Designing a minibinder for a bacterial periplasmic mercury ion-binding protein

Our target, a bacterial periplasmic mercury ion-binding protein, has this sequence: MKKIALLTLLALTSLTAFAKQQTVTLVVPTMNCVTCPFTVKKALQNVEGVSKAEVTFETKLAVVTFDDEKTTVNTLTEATKNVGYPSTIK

Our starting binder, a helical miniprotein of 88 residues, has this one: SMRRRIRRFLRRVLRRARRRGYPEVRRILRLMFLEEPKRGEELLRERYPDIFEFIEREFGRMAREYKERGELEEFERLFMEEFLENVA

Folding the sequences together gives this model.
């Protein structure tokens, strides 16, 4: 019982430490050109704490990995809005 | 090379711009890639649909090909370098 509880606690701690990096999916419905993903990606990558931005024209989605101690989803959606491609969390 | 291919693409865009109204097209391209991207896209699509379609086709082809080769980020970086040098 105690050994199982300790292992469970260690596993949970490891998961929470790993969760410092969050991944969210933004919907960017107005990406109606093949250069649009390039613009949206640049805007997201300029946000401090963003480590990866995968922007796909065909799906109108931006998959963003970021440090939640450095930025927020609101900052990400403002970044795409400021370049003319407003987004919402999926 | 990737840089030479990008430079060739931009020269073809600028040649089309010179036939249609170079100062305005150049300004719209600066909006599209630097200052106000959505506004630039809308203006180019509305006023110069032939140039818009050329960019859609050729940029799209390059982006797809380099993405398949794992070189999309290098392509995007080099594209901005060449755009700033040759258009801006």
């Amino acid at each position: 019982m105690k050994k199982i509880a300790l292992l469970t606690l260690l596993a949970l701690t490891s998961l929470t430490a790993f969760a410092k990096q969050q991944t969210v999916t933004l919907v960017v419905p107005t990406m109606n050109c093949v250069t649009c993903p390039f613009t949206v990606k640049k805007a997201l990558q300029n946000v401090e704490g963003v480590s990866k931005a995968e922007v796909t024209f065909e799906t109108k989605l931006a998959v963003v990995t970021f440090d939640d101690e450095k930025t927020t989803v609101n900052t990400l959606t403002e970044a795409t809005k400021n370049v003319g491609y407003p987004s919402t969390i999926k | 090379s990737m840089r030479r291919r990008i430079r060739r693409f931009l020269r073809r865009v600028l040649r089309r711009a010179r036939r249609r109204g170079y100062p305005e097209v150049r300004r719209i391209l600066r909006l599209m890639f630097l200052e106000e991207p959505k506004r630039g896209e809308e203006l180019l699509r509305e006023r110069y649909p032939d140039i818009f379609e050329f960019i859609e086709r050729e940029f799209g082809r390059m982006a797809r090909e380099y993405k398949e080769r794992g070189e999309l980020e290098e392509f995007e970086r080099l594209f901005m370098e060449e755009f700033l040098e040759n258009v801006a």

The site on the target centres on a loop carrying N32, C33 and V34 and the helix that follows, with T35, F38, T39, K41 and K42. Beside them lies the stretch from N82 to Y85. All structures and binding effects here are computed, and none has been measured in a laboratory. Each step makes one replacement in the parent sequence, meaning the best binder so far.

Suppose we can only afford variants that improve binding. Does E56->I qualify? It doesn't; predicted binding goes down. E56, in the binder's fourth helix, rests against target C33 and V34 and hydrogen-bonds to the V34 backbone. With isoleucine, the binder cannot be placed reliably on the target. A hydrocarbon side chain cannot accept that hydrogen bond, which may explain the loss.

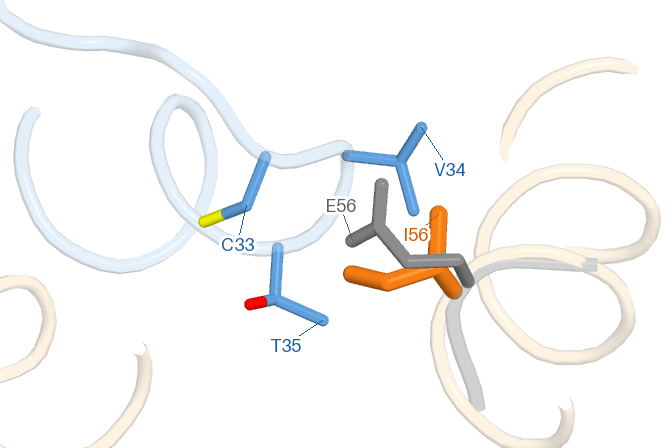
E56->I laid onto the parent's pose near target C33, V34 and T35, with the old side chain gray, the new one orange and target residues blue. Dashes in these pictures mark polar contacts in a single prediction; a bond that most other predictions lack is treated as absent in the text.

Is the polar replacement E56->N a gain in affinity? No, predicted affinity falls sharply, and again the binding arrangement is uncertain. Asparagine can form hydrogen bonds, but it is neutral and shorter than glutamate. Taken with isoleucine, it suggests that the target backbone at V34 needs glutamate's reach, its charge, or both.

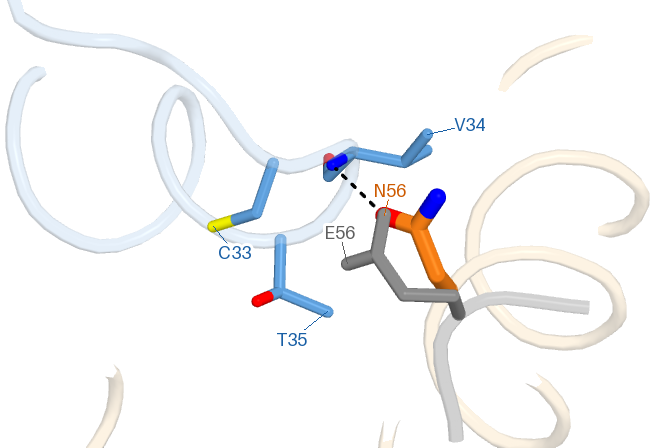
E56->N beside target C33, V34 and T35.

Relative to the parent sequence, is F33->Y a tighter or a looser binder? Much looser, by prediction. F33, in the binder's second helix, lies against target T35 and F38, and its backbone hydrogen-bonds to target K42. The tyrosine variant yields no trustworthy complex. Its only addition is a hydroxyl, so perhaps that group lacks room or a polar partner.

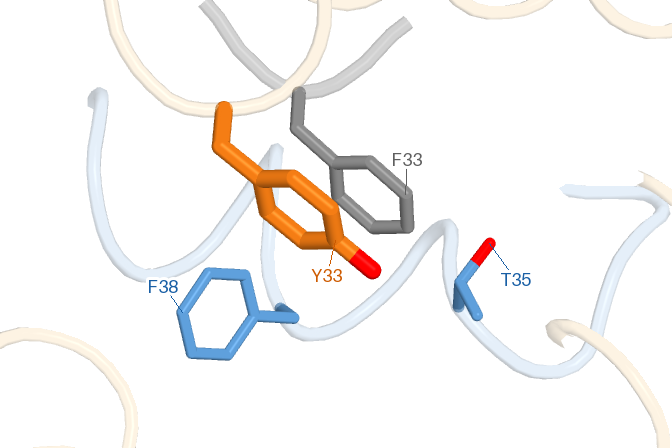
F33->Y with target T35 and F38.

Imagine a binder that differs from the parent only by M32->H. How would its affinity compare? It is predicted to be far higher. Methionine, also in the second helix, simply leans on target T35, whereas histidine hydrogen-bonds to it. Threonine carries a hydroxyl, so a ring nitrogen plausibly suits it better than a greasy chain does. Elsewhere, binder E76 gains packing against target K41. H32 becomes part of the parent sequence.

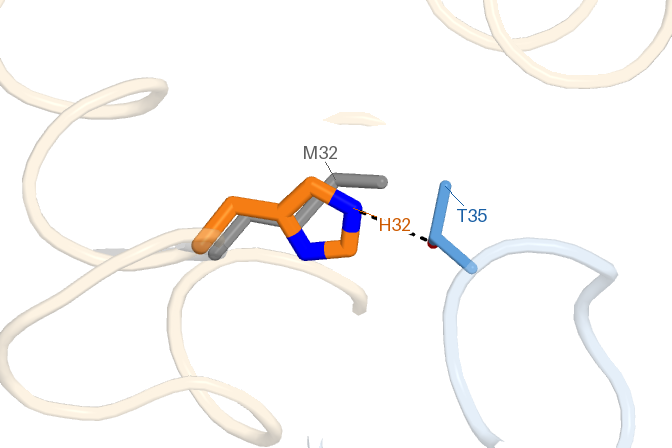
M32->H next to target T35.

If we pay only for better binding, does K67->M make the cut? It doesn't; computed binding drops steeply. K67, in the binder's fourth helix, just grazes target T56, and methionine keeps no lasting contact. So faint a contact does not explain so large a loss.

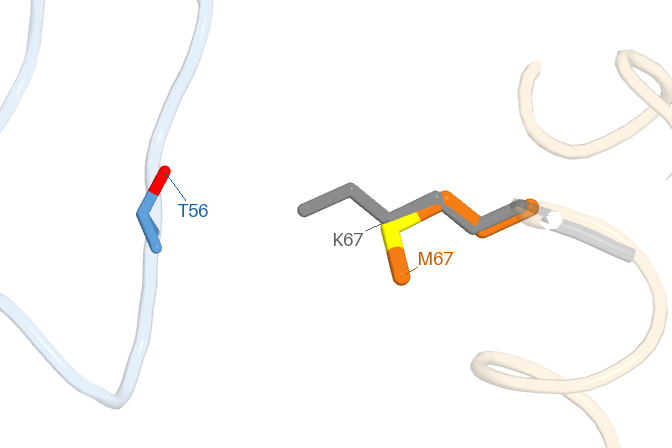
K67->M near target T56.

Does G60->I gain us affinity? No, it greatly reduces predicted affinity. G60, in the binder's fourth helix, sits at the edge of contact with target V34, and the isoleucine variant has no dependable docked position. Glycine lets a helix approach another surface closely, so a bulky branched side chain may get in the way.

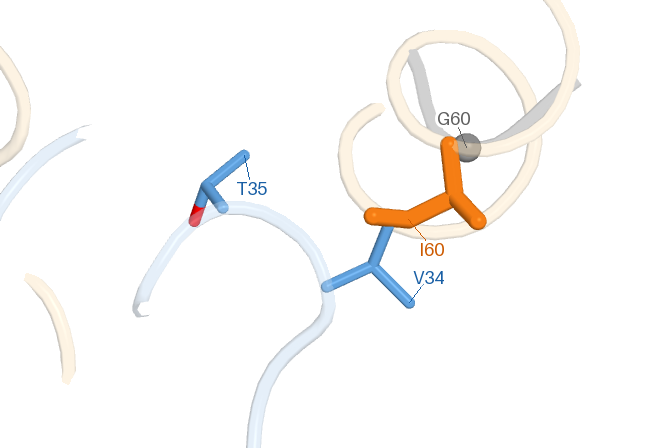
G60->I laid onto the parent's pose, with target V34 and T35.

Does R45->H bind more tightly or more loosely than the parent? Far more loosely, the prediction says. From the binder's third helix, R45 hydrogen-bonds to the backbone of target N32, while histidine makes no consistent contact. It is shorter and mostly uncharged, and probably cannot span the gap.

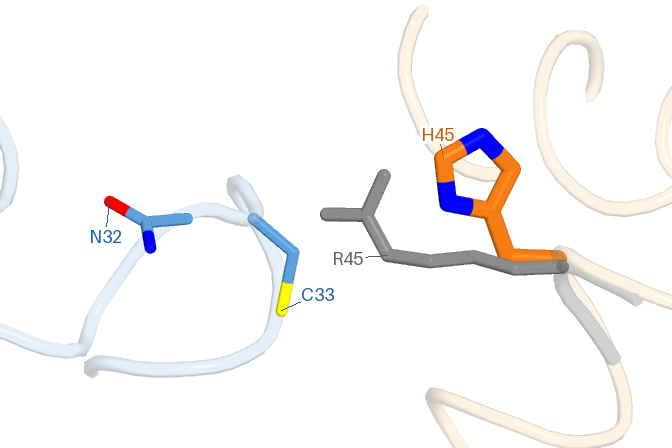
R45->H with target N32 and C33.

Picture the parent with only E76->I changed. Where would its affinity stand? Far lower, as computed. E76, in the binder's fifth helix, lies against target F38 and K41 and forms a salt bridge with that lysine. With isoleucine, no convincing bound arrangement emerges. It could in principle touch an aromatic ring, but it has no charge to offer the lysine, a likely reason for the drop.

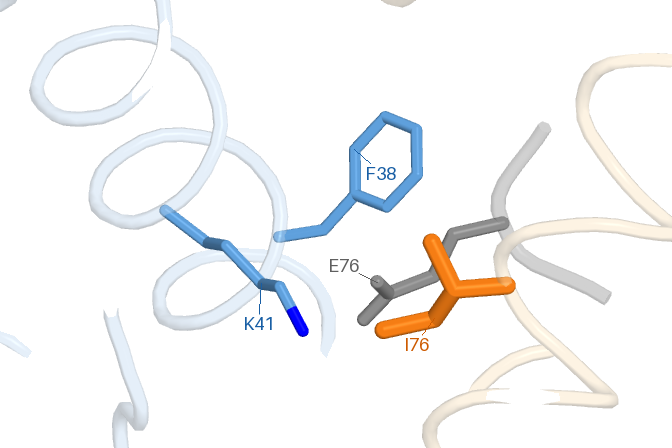
E76->I beside target F38 and K41.

Our budget covers only improved binders, so does K38->L qualify? No, predicted binding goes down a long way. K38, in the binder's third helix, lies along target G84 and Y85, and its backbone hydrogen-bonds to that of target V83. Leucine has the same backbone atoms, yet leaves the binder's placement in doubt. The side chain therefore seems to matter, perhaps through lysine's slender reach or its charged tip.

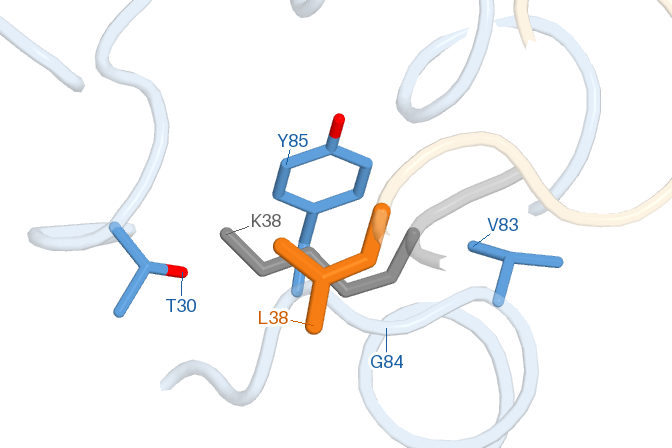
K38->L with target T30, V83, G84 and Y85.

Is F79->Y an affinity-raising replacement? No, predicted affinity is essentially unchanged. At this position in the binder's fifth helix, either ring rests on target F38. The hydroxyl appears to be tolerated without adding anything, and the parent keeps F79.

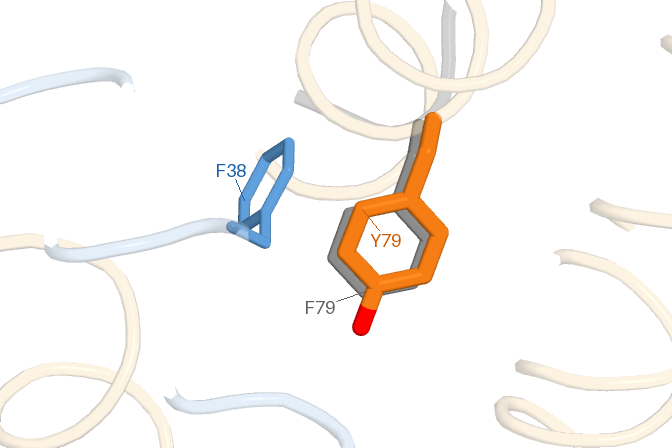
F79->Y next to target F38.

Set against the parent sequence, is E36->I tighter or looser? Much tighter, by prediction. E36, in the loop before the binder's third helix, has no stable contact with the target. Isoleucine brushes target N82 and V83, and binder H32 now nestles against target T35 as well as hydrogen-bonding to it. A nonpolar side chain may suit the surroundings of target V83 better than a charge, or may steady the loop, though such light contacts hardly explain the size of the gain. I36 is carried forward alongside H32.

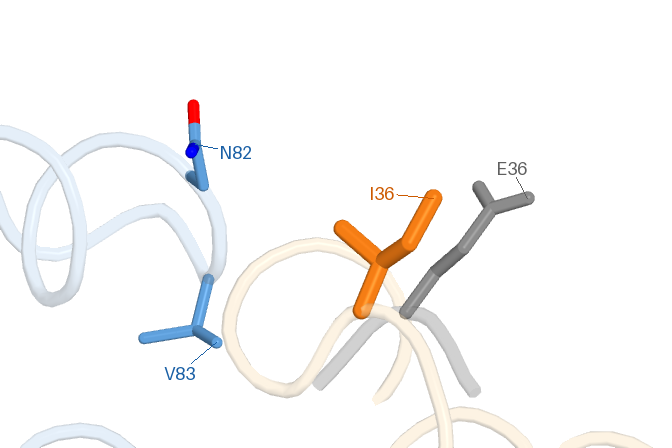
E36->I near target N82 and V83.

Imagine this parent with just P37->S. How would affinity compare? It is expected to be far lower. P37, at the start of the binder's third helix, fits against target T39 and V83, which serine only skims. Binder I36 gains packing with target K42, A43 and V83, but binder H32 loses its packing on target T35, as does binder M80 on target K42. Proline's rigid, nonpolar ring may both fill this spot and set how the binder sits.

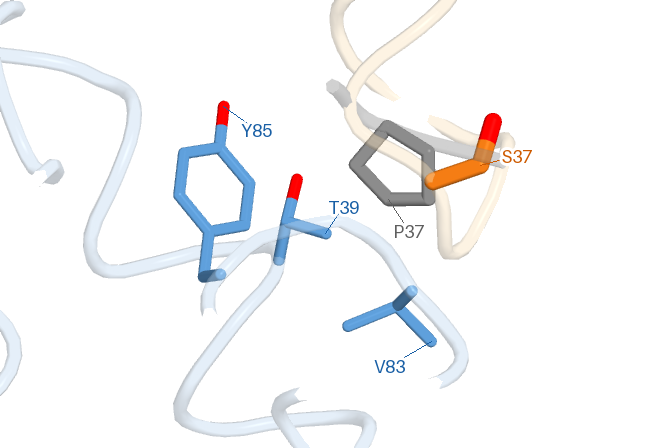
P37->S with target T39, V83 and Y85.

With funds only for gains, would we order I6->V? We wouldn't; predicted binding is flat. Neither side chain, in the binder's first helix, holds a contact with the target, so trimming a carbon here apparently matters little.

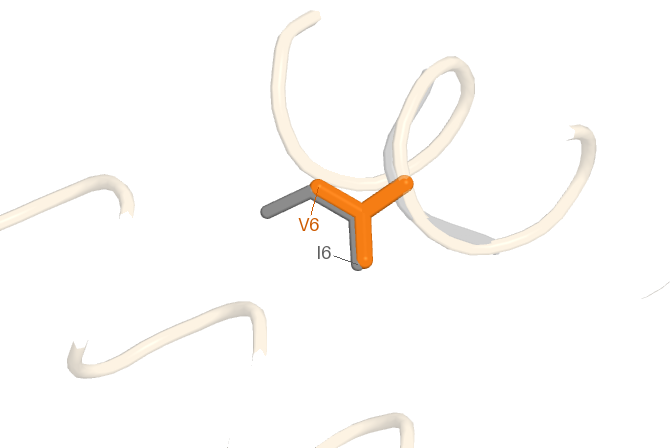
I6->V, with no target residue near enough to draw.

Does E65->D increase affinity? No, computed affinity stays about the same. This position in the binder's fourth helix has no regular partner on the target before or after, and aspartate preserves the negative charge.

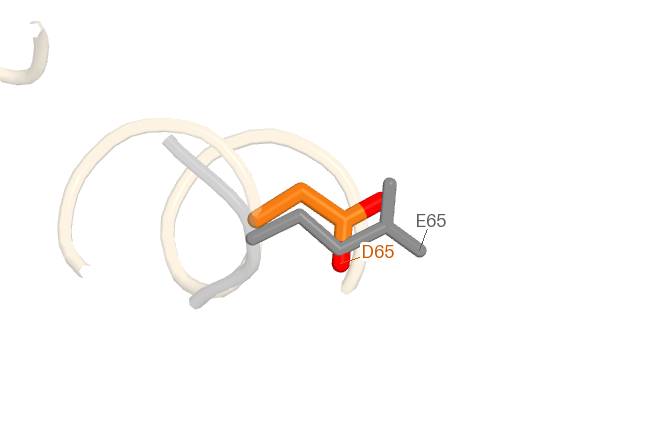
E65->D, with no target residue within drawing range.

Compared with the parent, is F79->N a tighter or a looser binder? Looser, as modelled. Binder F79 meets target F38, and asparagine loses that contact. Since tyrosine keeps both the contact and the predicted affinity, a large aromatic surface seems to be what counts here.

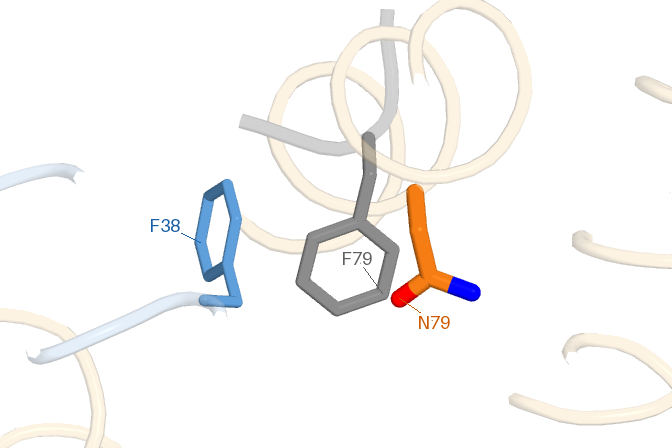
F79->N beside target F38.

Take a version that differs only by E85->A. What happens to its affinity? It is predicted to be roughly unchanged. Neither glutamate nor alanine engages the target from this part of the binder's fifth helix, so the charge looks dispensable. The parent stays as it is.

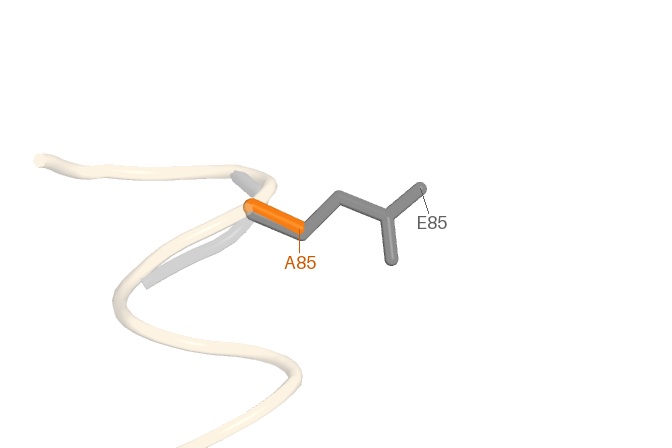
E85->A, with no target residue close enough to show.

Would E41->Q earn a place in a budget reserved for better binders? It wouldn't; predicted binding declines. E41, in the binder's third helix, sits against target C33 and hydrogen-bonds to target Y85. Glutamine keeps these contacts and adds a hydrogen bond to target N32, while binder E56 gains hydrogen bonding to target T35. However, packing is lost between binder H32 and target T35, and between binder F59 and target V34. Extra hydrogen bonds apparently do not make up for the looser fit or the missing charge.

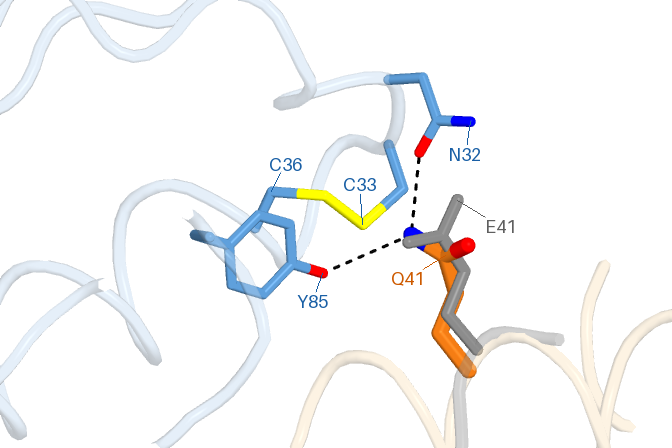
E41->Q among target N32, C33, C36 and Y85.

Is E41->V a gain in affinity? No, it cuts predicted affinity severely. Valine still touches target C33 but cannot hydrogen-bond to target Y85. Binder H32 and F59 lose the same packing as with glutamine, although binder K38 gains a hydrogen bond to the backbone of target T30. The larger loss with valine suggests that the bond to Y85 matters.

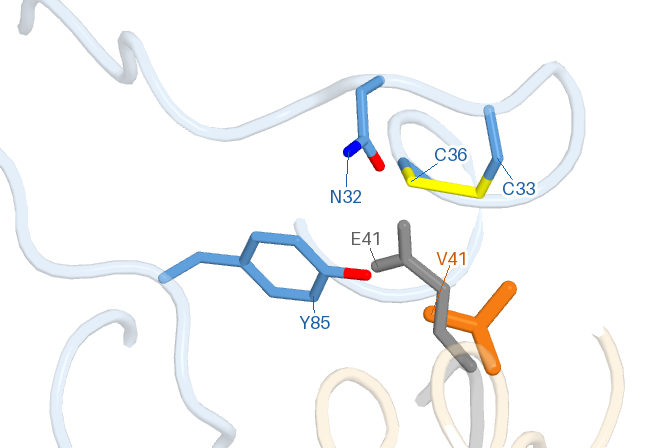
E41->V among target N32, C33, C36 and Y85.

Relative to the parent sequence, is K67->H tighter or looser? Neither; predicted affinity is about level. Binder K67 lightly touches target T56 and E58, and histidine has no persistent contact. Those touches thus seem unnecessary, which leaves methionine's large loss here, on an earlier parent, unexplained.

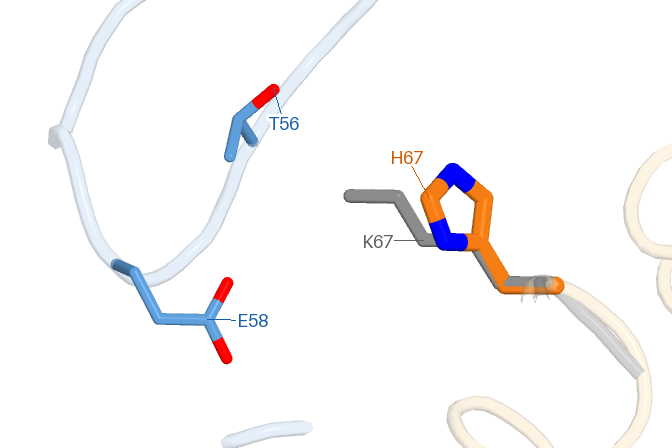
K67->H near target T56 and E58.

The best design overall carries M32->H + E36->I. It is predicted to bind far better than the starting binder, and its interface is modelled with confidence.

Here is its sequence: SMRRRIRRFLRRVLRRARRRGYPEVRRILRLHFLEIPKRGEELLRERYPDIFEFIEREFGRMAREYKERGELEEFERLFMEEFLENVA

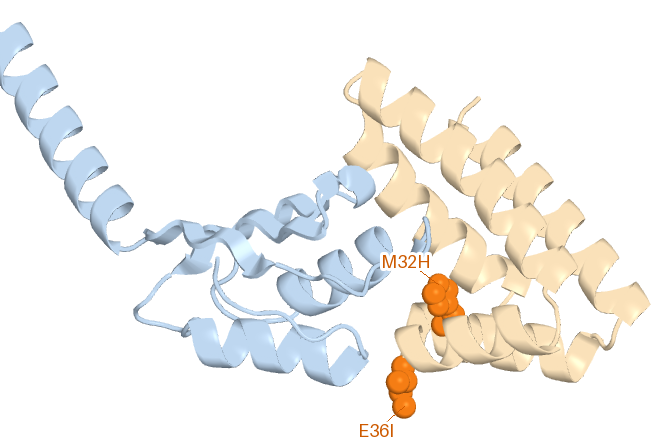
The whole final complex, with the target pale blue, the binder pale orange and the side chains changed by M32->H + E36->I as orange spheres.

So what does this target want from a binder? The predictions favor histidine at binder position 32, hydrogen-bonding to target T35, and nonpolar isoleucine over glutamate at 36, near target V83. They favor long, charged side chains where the target offers polar partners: binder E41 for target Y85, R45 for the target's N32 backbone, E56 for its V34 backbone, and E76 for its K41. Binder K38 is likewise preferred along target G84 and Y85, and binder P37 against target T39 and V83. Around target F38 they favor aromatic rings, with phenylalanine at binder position 33 and either phenylalanine or tyrosine at 79. Binder F52, F59 and M80 also line the interface, though no step tests them.

The predictions argue against swapping those long, charged residues for shorter or nonpolar ones, and against a hydroxyl at binder position 33, serine at 37, bulk at 60, methionine at 67 or a small polar side chain at 79. The replacements tried away from the interface, at 6, 65 and 85, leave predicted binding about where it is.